# Side-chain replacements in a nanobody designed against bacterial ribosomal protein uL18

The starting design is a 115-residue nanobody (VHH) modelled against a largely helical surface of uL18, a protein of the bacterial large ribosomal subunit. All structures and binding outcomes here are computed predictions, with no affinity measurements behind them.

Target sequence: MDKNKKLQSKRLRRRRHVRNKLRGSADQPRLCIQRTLKHFACQVVDDQAGKTLLSASTRDKTVRDQVKAGGNCDAAALVGKLVAEKAAEAGVKTVKLDRGHNKYHGRVKAFADAAREAGLQF

Starting nanobody: QLQLVESGGGLVQAGGSMRLSCAASRNIRPYILGWHRQAPGKQRELVAKIVGRRTDYADSVKGRFTISRDNTKNTVYLQMNSLKVEDTAVYYCAAFSLLRNRYYWGQGTQVTVSS

Modelled complex:
Amino acid sequence: MDKNKKLQSKRLRRRRHVRNKLRGSADQPRLCIQRTLKHFACQVVDDQAGKTLLSASTRDKTVRDQVKAGGNCDAAALVGKLVAEKAAEAGVKTVKLDRGHNKYHGRVKAFADAAREAGLQF
Amino acid sequence: QLQLVESGGGLVQAGGSMRLSCAASRNIRPYILGWHRQAPGKQRELVAKIVGRRTDYADSVKGRFTISRDNTKNTVYLQMNSLKVEDTAVYYCAAFSLLRNRYYWGQGTQVTVSS
């Protein structure tokens, strides 16, 4: 196997491994996040069924009504609380947190702390 | 139905301290928890709230009041230090459901600060 094929194969194995570890199911769906300068969003995804079970974001009216801006830690915490409330009502107790490229601090930490305090397990 | 019952109010001299408690009839973890107050002739105002591990205070009480909670006792607290006559009000415990977009209120407890 030439150098380029071996390197490409190694990269594909790493990508498959990470994807498999984070694969959501109905029992333990994947909680993923997207953040921009002005907003924070999350989805609870059942990867086996290929569908989003729940979502919450700073664009939701109930979150917008509680904060002046969507790009700060206070807003991220509200999104965490909202998705945890939705999860509890839908019978989703445990998720796998998929941070993507986001480090666990700032808005992501505020989101996660609020979700855990509201009873979501991860 | 979530029910909230405040306690701990009463008469206190200026400069004194007082701790309010709010007992909830069920698990408080789903809610944004807070304290509001209404002074005579004024509108009800937010005093303090908790979202996750984050707290927020009205400017008039920062450094003097502390909100906290005990999830195992389903209880919310407001520690009030360095009390001023201006803090005289009926204090209400509040729980807000983001999912339901509604507040649940206690009946209030009177706090009177004398000079």

Numbering runs sequentially along each chain, without an antibody scheme. In the binder's CDR3, Leu98 rests against target Thr62, Leu78, Lys81 and Leu82, while Leu99 lies along target Glu85, Lys86 and Glu89. Arg29 of CDR1 reaches target Glu117 and Ala118. In CDR2, Val51 touches target Leu78 and Arg54 pairs with target Asp74. Each variant is built on, and compared with, the current lead, which is initially this design.

1. Serine in place of Arg54 gives a better predicted binder and is carried forward. The salt bridge to target Asp74 becomes a hydrogen bond. Elsewhere, binder Lys49 gains hydrogen bonding to target Gln66, while binder Ser97 and Leu98 lose theirs to target Glu85. A short polar side chain may let CDR2 settle against Asp74 more comfortably than a long, flexible arginine does.

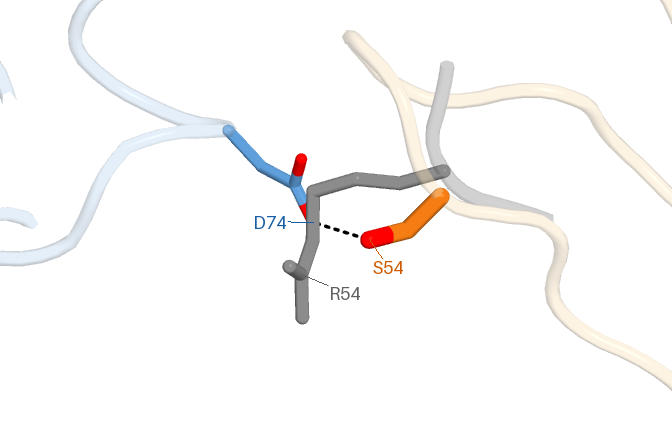
Serine (orange) in place of Arg54 (gray) beside target Asp74 (blue), with the old binder laid onto the new pose. Throughout, dashed lines are the polar contacts of just the one model drawn; a bond that most other predictions lack is treated as absent in the text.

2. With histidine in place of Arg29, the variant is a better predicted binder and becomes the current lead. The residue keeps its backbone hydrogen bond to target Lys81 and its contact with Glu117, and now touches Ala118. Binder Pro30 also meets Ala118, and binder Asn27 hydrogen-bonds to the Glu117 backbone. The compact ring appears to help CDR1 fit this patch.

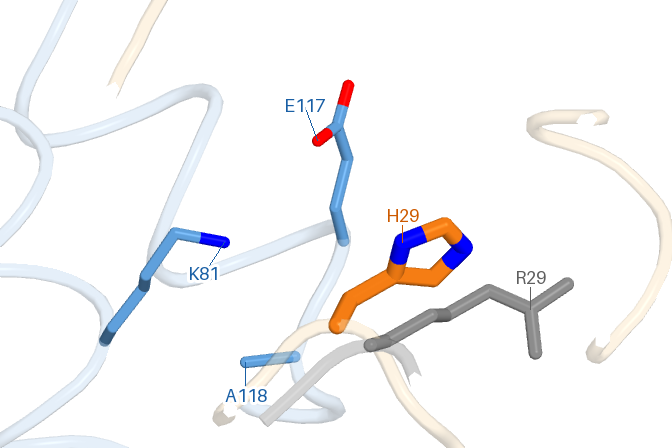
Histidine in place of Arg29, with target Lys81, Glu117 and Ala118.

3. Isoleucine in place of Val51, together with tyrosine in place of Asn101, yields a better predicted binder, and both are kept. Binder residue 51 shifts its contact from target Leu78 to Asp74. Whereas the asparagine touched only target Thr62, the tyrosine also lies against Lys61 and hydrogen-bonds to Asp65. Either larger side chain could improve the fit, and this variant does not separate their effects.

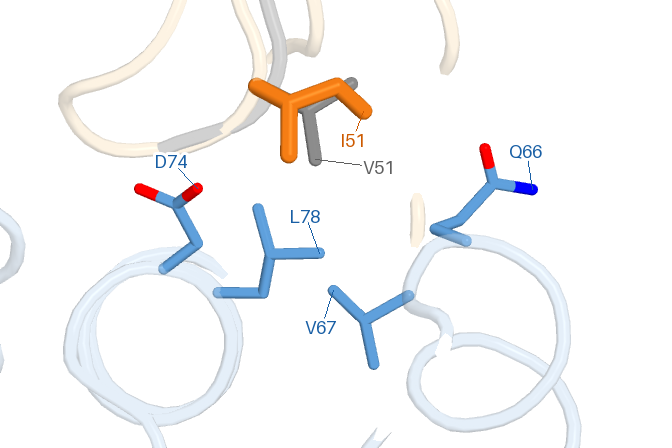
Isoleucine in place of Val51, with target Gln66, Val67, Asp74 and Leu78.

4. Tyrosine in place of Arg100 leaves predicted binding about the same, so the current lead stays. The salt bridge to target Glu89 gives way to a hydrogen bond and packing against the same residue. These may compensate for the lost charge pair, suggesting that a positive charge is not essential here.

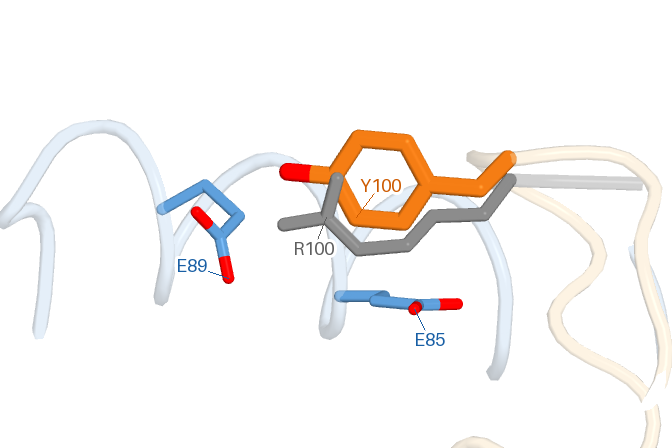
Tyrosine in place of Arg100, with target Glu85 and Glu89.

5. Glutamate in place of Tyr101 makes a comparable predicted binder and is not adopted. Contact with target Thr62 persists, but the packing against Lys61 and the hydrogen bond to Asp65 disappear. Those additional tyrosine contacts therefore seem to contribute little.

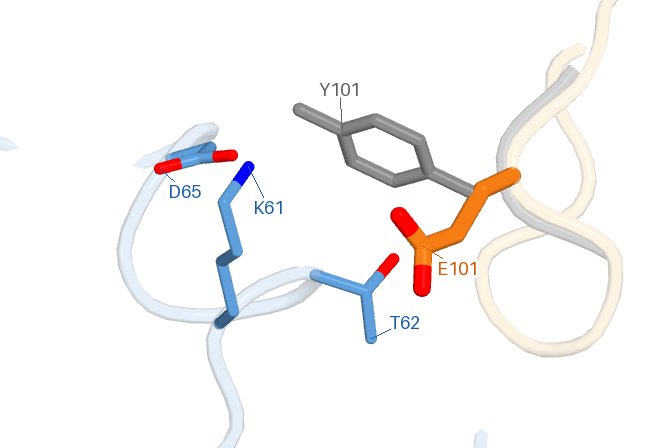
Glutamate in place of Tyr101, with target Lys61, Thr62 and Asp65.

6. Tyrosine in place of both Ser97 and Leu98 produces a far poorer predicted binder, which is set aside. In the current lead, Ser97 again hydrogen-bonds to target Glu85, and Leu98 nestles among target Thr62, Leu78 and Leu82, its backbone bonded to Thr62. The variant cannot be placed reliably on the target, so its contacts are unknown. Crowding by the rings is plausible, but neither replacement can be singled out.

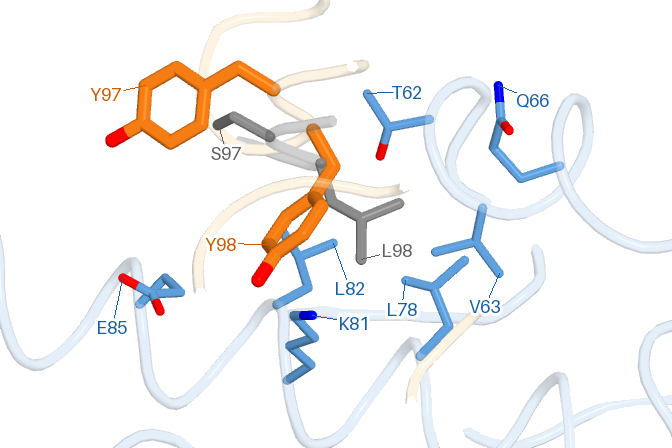
Tyrosines in place of Ser97 and Leu98, with target residues including Thr62, Leu78, Leu82 and Glu85.

7. The variant with isoleucine in place of Leu99 is a poorer predicted binder, and leucine stays. Both side chains lie along target Glu85, Lys86 and Glu89. However, binder Ser97 loses its hydrogen bond to Glu85, and the backbone of binder Ser54 loses its bond to target Asp74. Branching nearer the backbone may shift the loop and, with it, the seating of the nanobody.

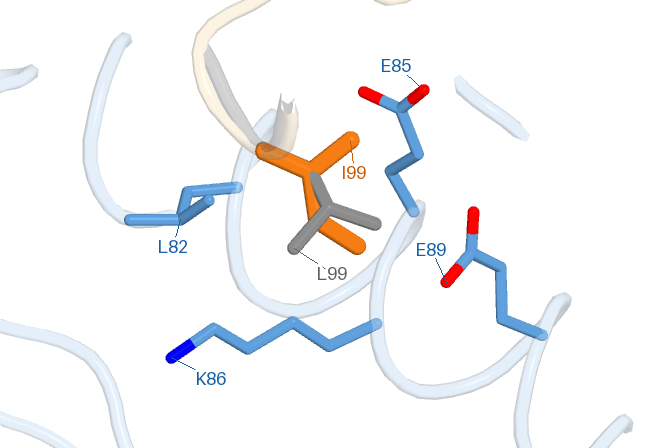
Isoleucine in place of Leu99, with target Leu82, Glu85, Lys86 and Glu89.

8. Phenylalanine in place of Leu98 makes a much poorer predicted binder and is dropped. No dependable model of the complex emerges. Hydrophobicity alone thus seems insufficient: the site formed by target Thr62, Leu78 and Leu82 may fit a branched aliphatic side chain but not a larger, flat ring.

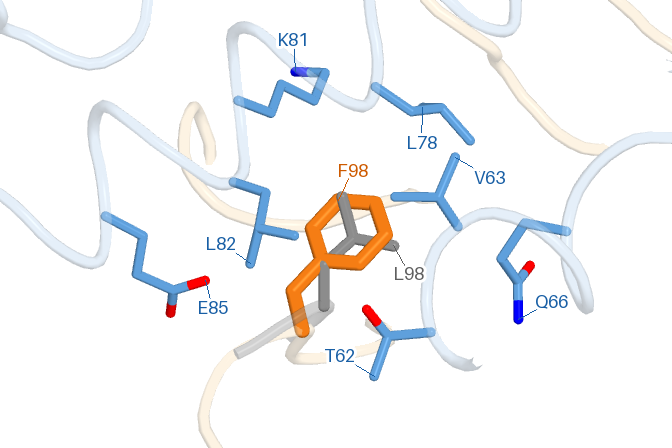
Phenylalanine in place of Leu98, with target residues including Thr62, Val63, Leu78 and Leu82.

9. Combining glutamine in place of Tyr31 with alanine in place of Arg53 gives a poorer predicted binder, and neither is kept. The tyrosine only grazed target Lys81 and Glu85, whereas glutamine hydrogen-bonds to Glu85. Alanine preserves the backbone bond to target Asp74, but binder Asn27 loses its bond to the target Glu117 backbone. These contacts do not clearly explain the decline or assign it to either replacement.

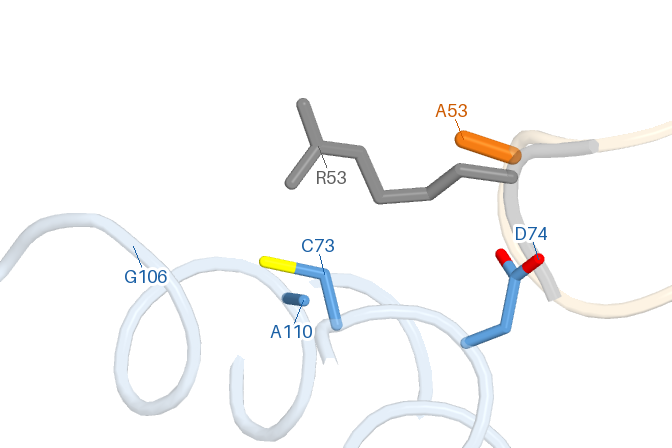
Alanine in place of Arg53, with target Cys73, Asp74, Gly106 and Ala110.

10. With aspartate in place of Tyr101, predicted binding is essentially unchanged, and the current lead stands. Aspartate still touches target Thr62 and forms a salt bridge with Lys61, but gives up the hydrogen bond to Asp65. Tyrosine, glutamate and aspartate fare alike, which points to a tolerant position.

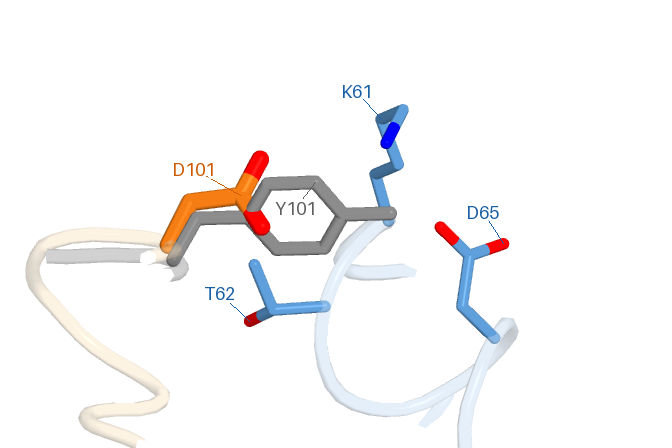
Aspartate in place of Tyr101, with target Lys61, Thr62 and Asp65.

11. Histidine in place of Leu98 results in a far poorer predicted binder and is discarded. Its position on the target is too uncertain for contacts to be read. A polar ring is probably a poor match, in both shape and chemistry, for target Leu78 and Leu82, against which leucine packs.

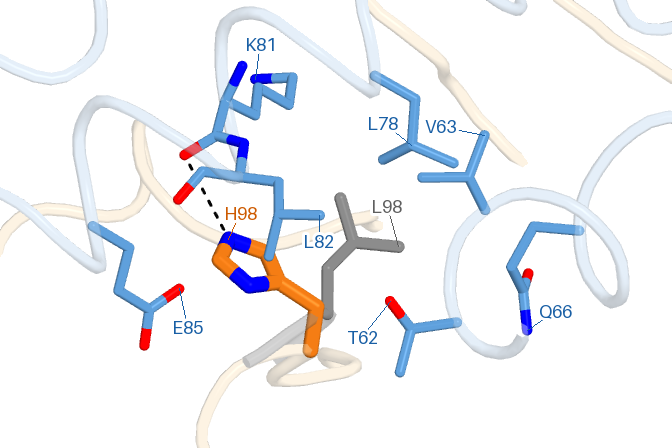
Histidine in place of Leu98, with target residues including Thr62, Leu78, Lys81 and Leu82.

12. With isoleucine in place of Ser54, the design is a much poorer predicted binder, so serine remains. Serine hydrogen-bonds to target Asp74 through both side chain and backbone, while isoleucine merely rests against it. The backbone bond from binder Arg53 to Asp74 also goes, as does the bond from binder Asn27 to target Glu117. Isoleucine lacks a hydroxyl, and its bulk may hold the loop away from the aspartate.

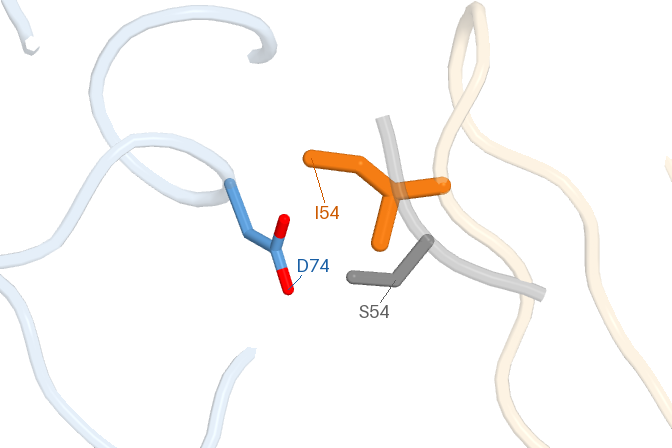
Isoleucine in place of Ser54, beside target Asp74.

13. Lysine in place of Ile51 gives a far poorer predicted binder and is not retained. Isoleucine packs against target Asp74, whereas the variant has no reliably modelled arrangement. Although lysine could in principle pair with an aspartate, this position, close to target Leu78, seems better suited to a compact nonpolar side chain.

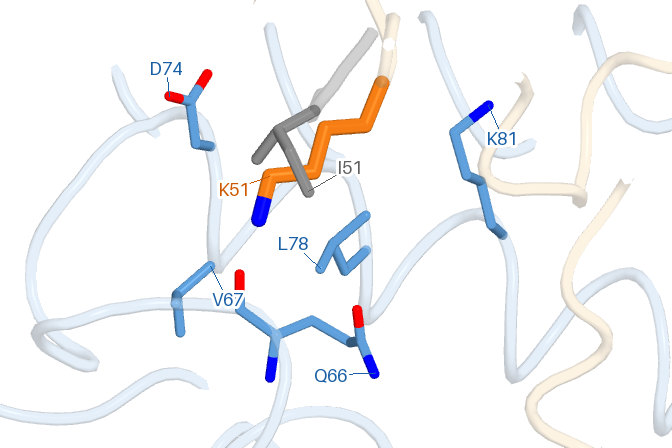
Lysine in place of Ile51, laid onto the earlier design's pose, with target Gln66, Val67, Asp74, Leu78 and Lys81.

14. Alanine in place of Phe96 and phenylalanine in place of Leu99 together make a much poorer predicted binder, leaving the current lead unchanged. Phe96 leaned on target Gln66, but alanine makes no consistent contact. Phe99 retains the contacts with target Glu85, Lys86 and Glu89 and adds a backbone hydrogen bond to Glu85. Lost packing at 96, extra bulk at 99, or both could be responsible.

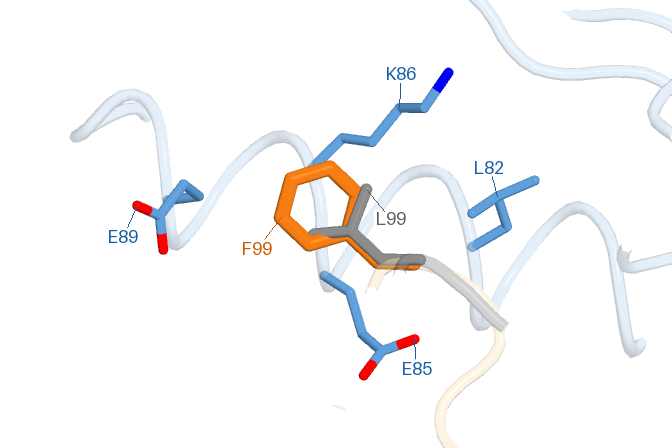
Phenylalanine in place of Leu99, with target Leu82, Glu85, Lys86 and Glu89.

15. The variant carrying aspartate in place of Leu98 is a far poorer predicted binder and goes no further. It yields no trustworthy bound structure. Occupying the leucine's site would presumably strip water from a carboxylate beside target Leu78 and Leu82, whose side chains offer no polar partner in return.

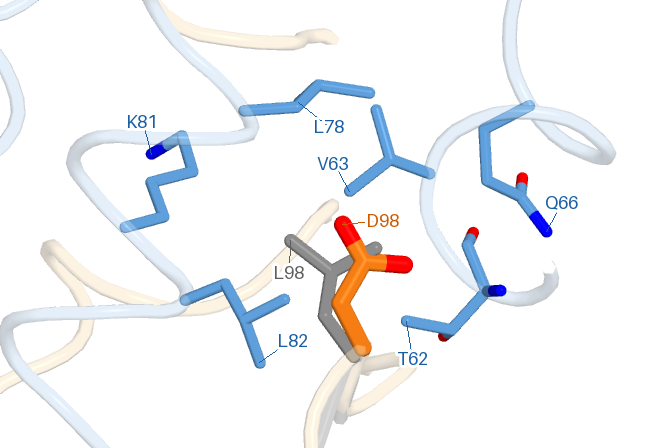
Aspartate in place of Leu98, laid onto the earlier design's pose, with target residues including Thr62, Leu78 and Leu82.

16. Arginine in place of His29, paired with aspartate in place of Tyr101, gives a poorer predicted binder, and neither is adopted. Asp101 again pairs with target Lys61. Binder residues 29 and 30 lose contact with target Ala118, and binder Asn27 loses its bond to Glu117, although binder Arg53 gains a salt bridge to target Asp113. Because aspartate alone is neutral in variant 10, the return to arginine is the likely cause, in agreement with variant 2.

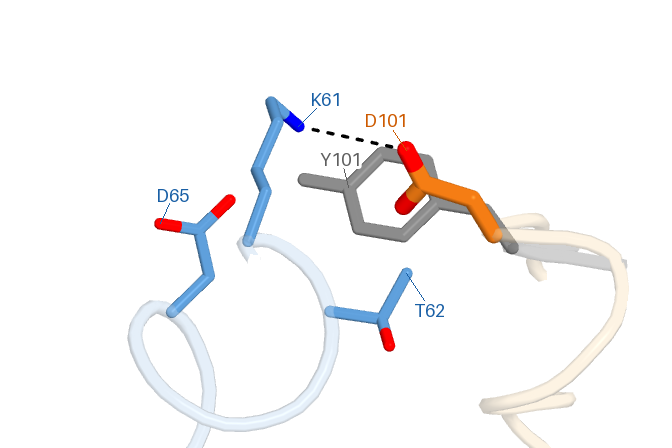
Aspartate in place of Tyr101, shown among target Lys61, Thr62 and Asp65.

17. Tyrosine in place of Ser54 makes a much poorer predicted binder and is rejected. The ring lies against target Cys73 and Asp74, but binder residues 53 and 54 no longer hydrogen-bond to Asp74, nor binder Asn27 to target Glu117. A hydroxyl apparently cannot do the serine's job from the end of a large ring.

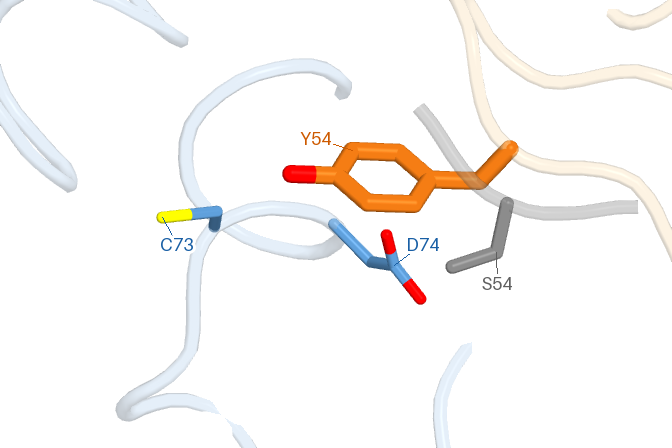
Tyrosine in place of Ser54, with target Cys73 and Asp74.

The best design overall is variant 3, a far better predicted binder than the starting nanobody. It carries histidine in place of Arg29, isoleucine in place of Val51, serine in place of Arg54 and tyrosine in place of Asn101, and its interface is modelled with confidence.

Final nanobody: QLQLVESGGGLVQAGGSMRLSCAASRNIHPYILGWHRQAPGKQRELVAKIIGRSTDYADSVKGRFTISRDNTKNTVYLQMNSLKVEDTAVYYCAAFSLLRYRYYWGQGTQVTVSS

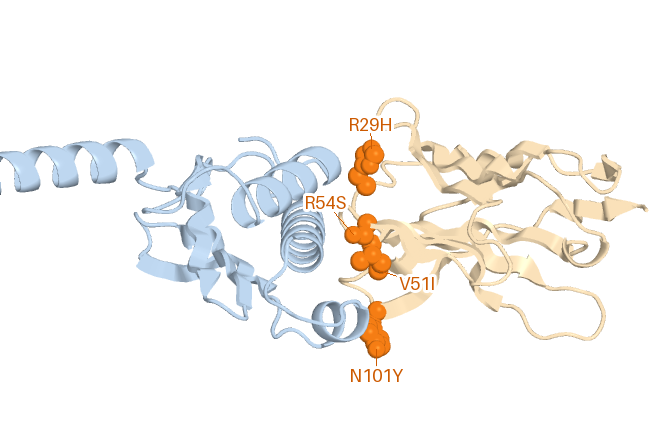
The whole final complex, with the target pale blue, the binder pale orange and the side chains that differ from the start as orange spheres.

Against this face of uL18, the predictions favor leucine at binder position 98, seated among target Thr62, Leu78 and Leu82. They also favor a small hydrogen-bonding residue, serine, at 54, where side chain and loop backbone both engage target Asp74. Around these anchors, they prefer isoleucine to lysine at 51, histidine to arginine at 29 beside target Glu117 and Ala118, and leucine to isoleucine at 99. Binder Phe96, Tyr31 and Arg53 are prudent to keep, although each is replaced only in combination. Positions 100 and 101 are more permissive, accepting tyrosine or the charged residues tried. The replacements that the predictions disfavor most are rings or a negative charge at 98, isoleucine or tyrosine at 54, and lysine at 51.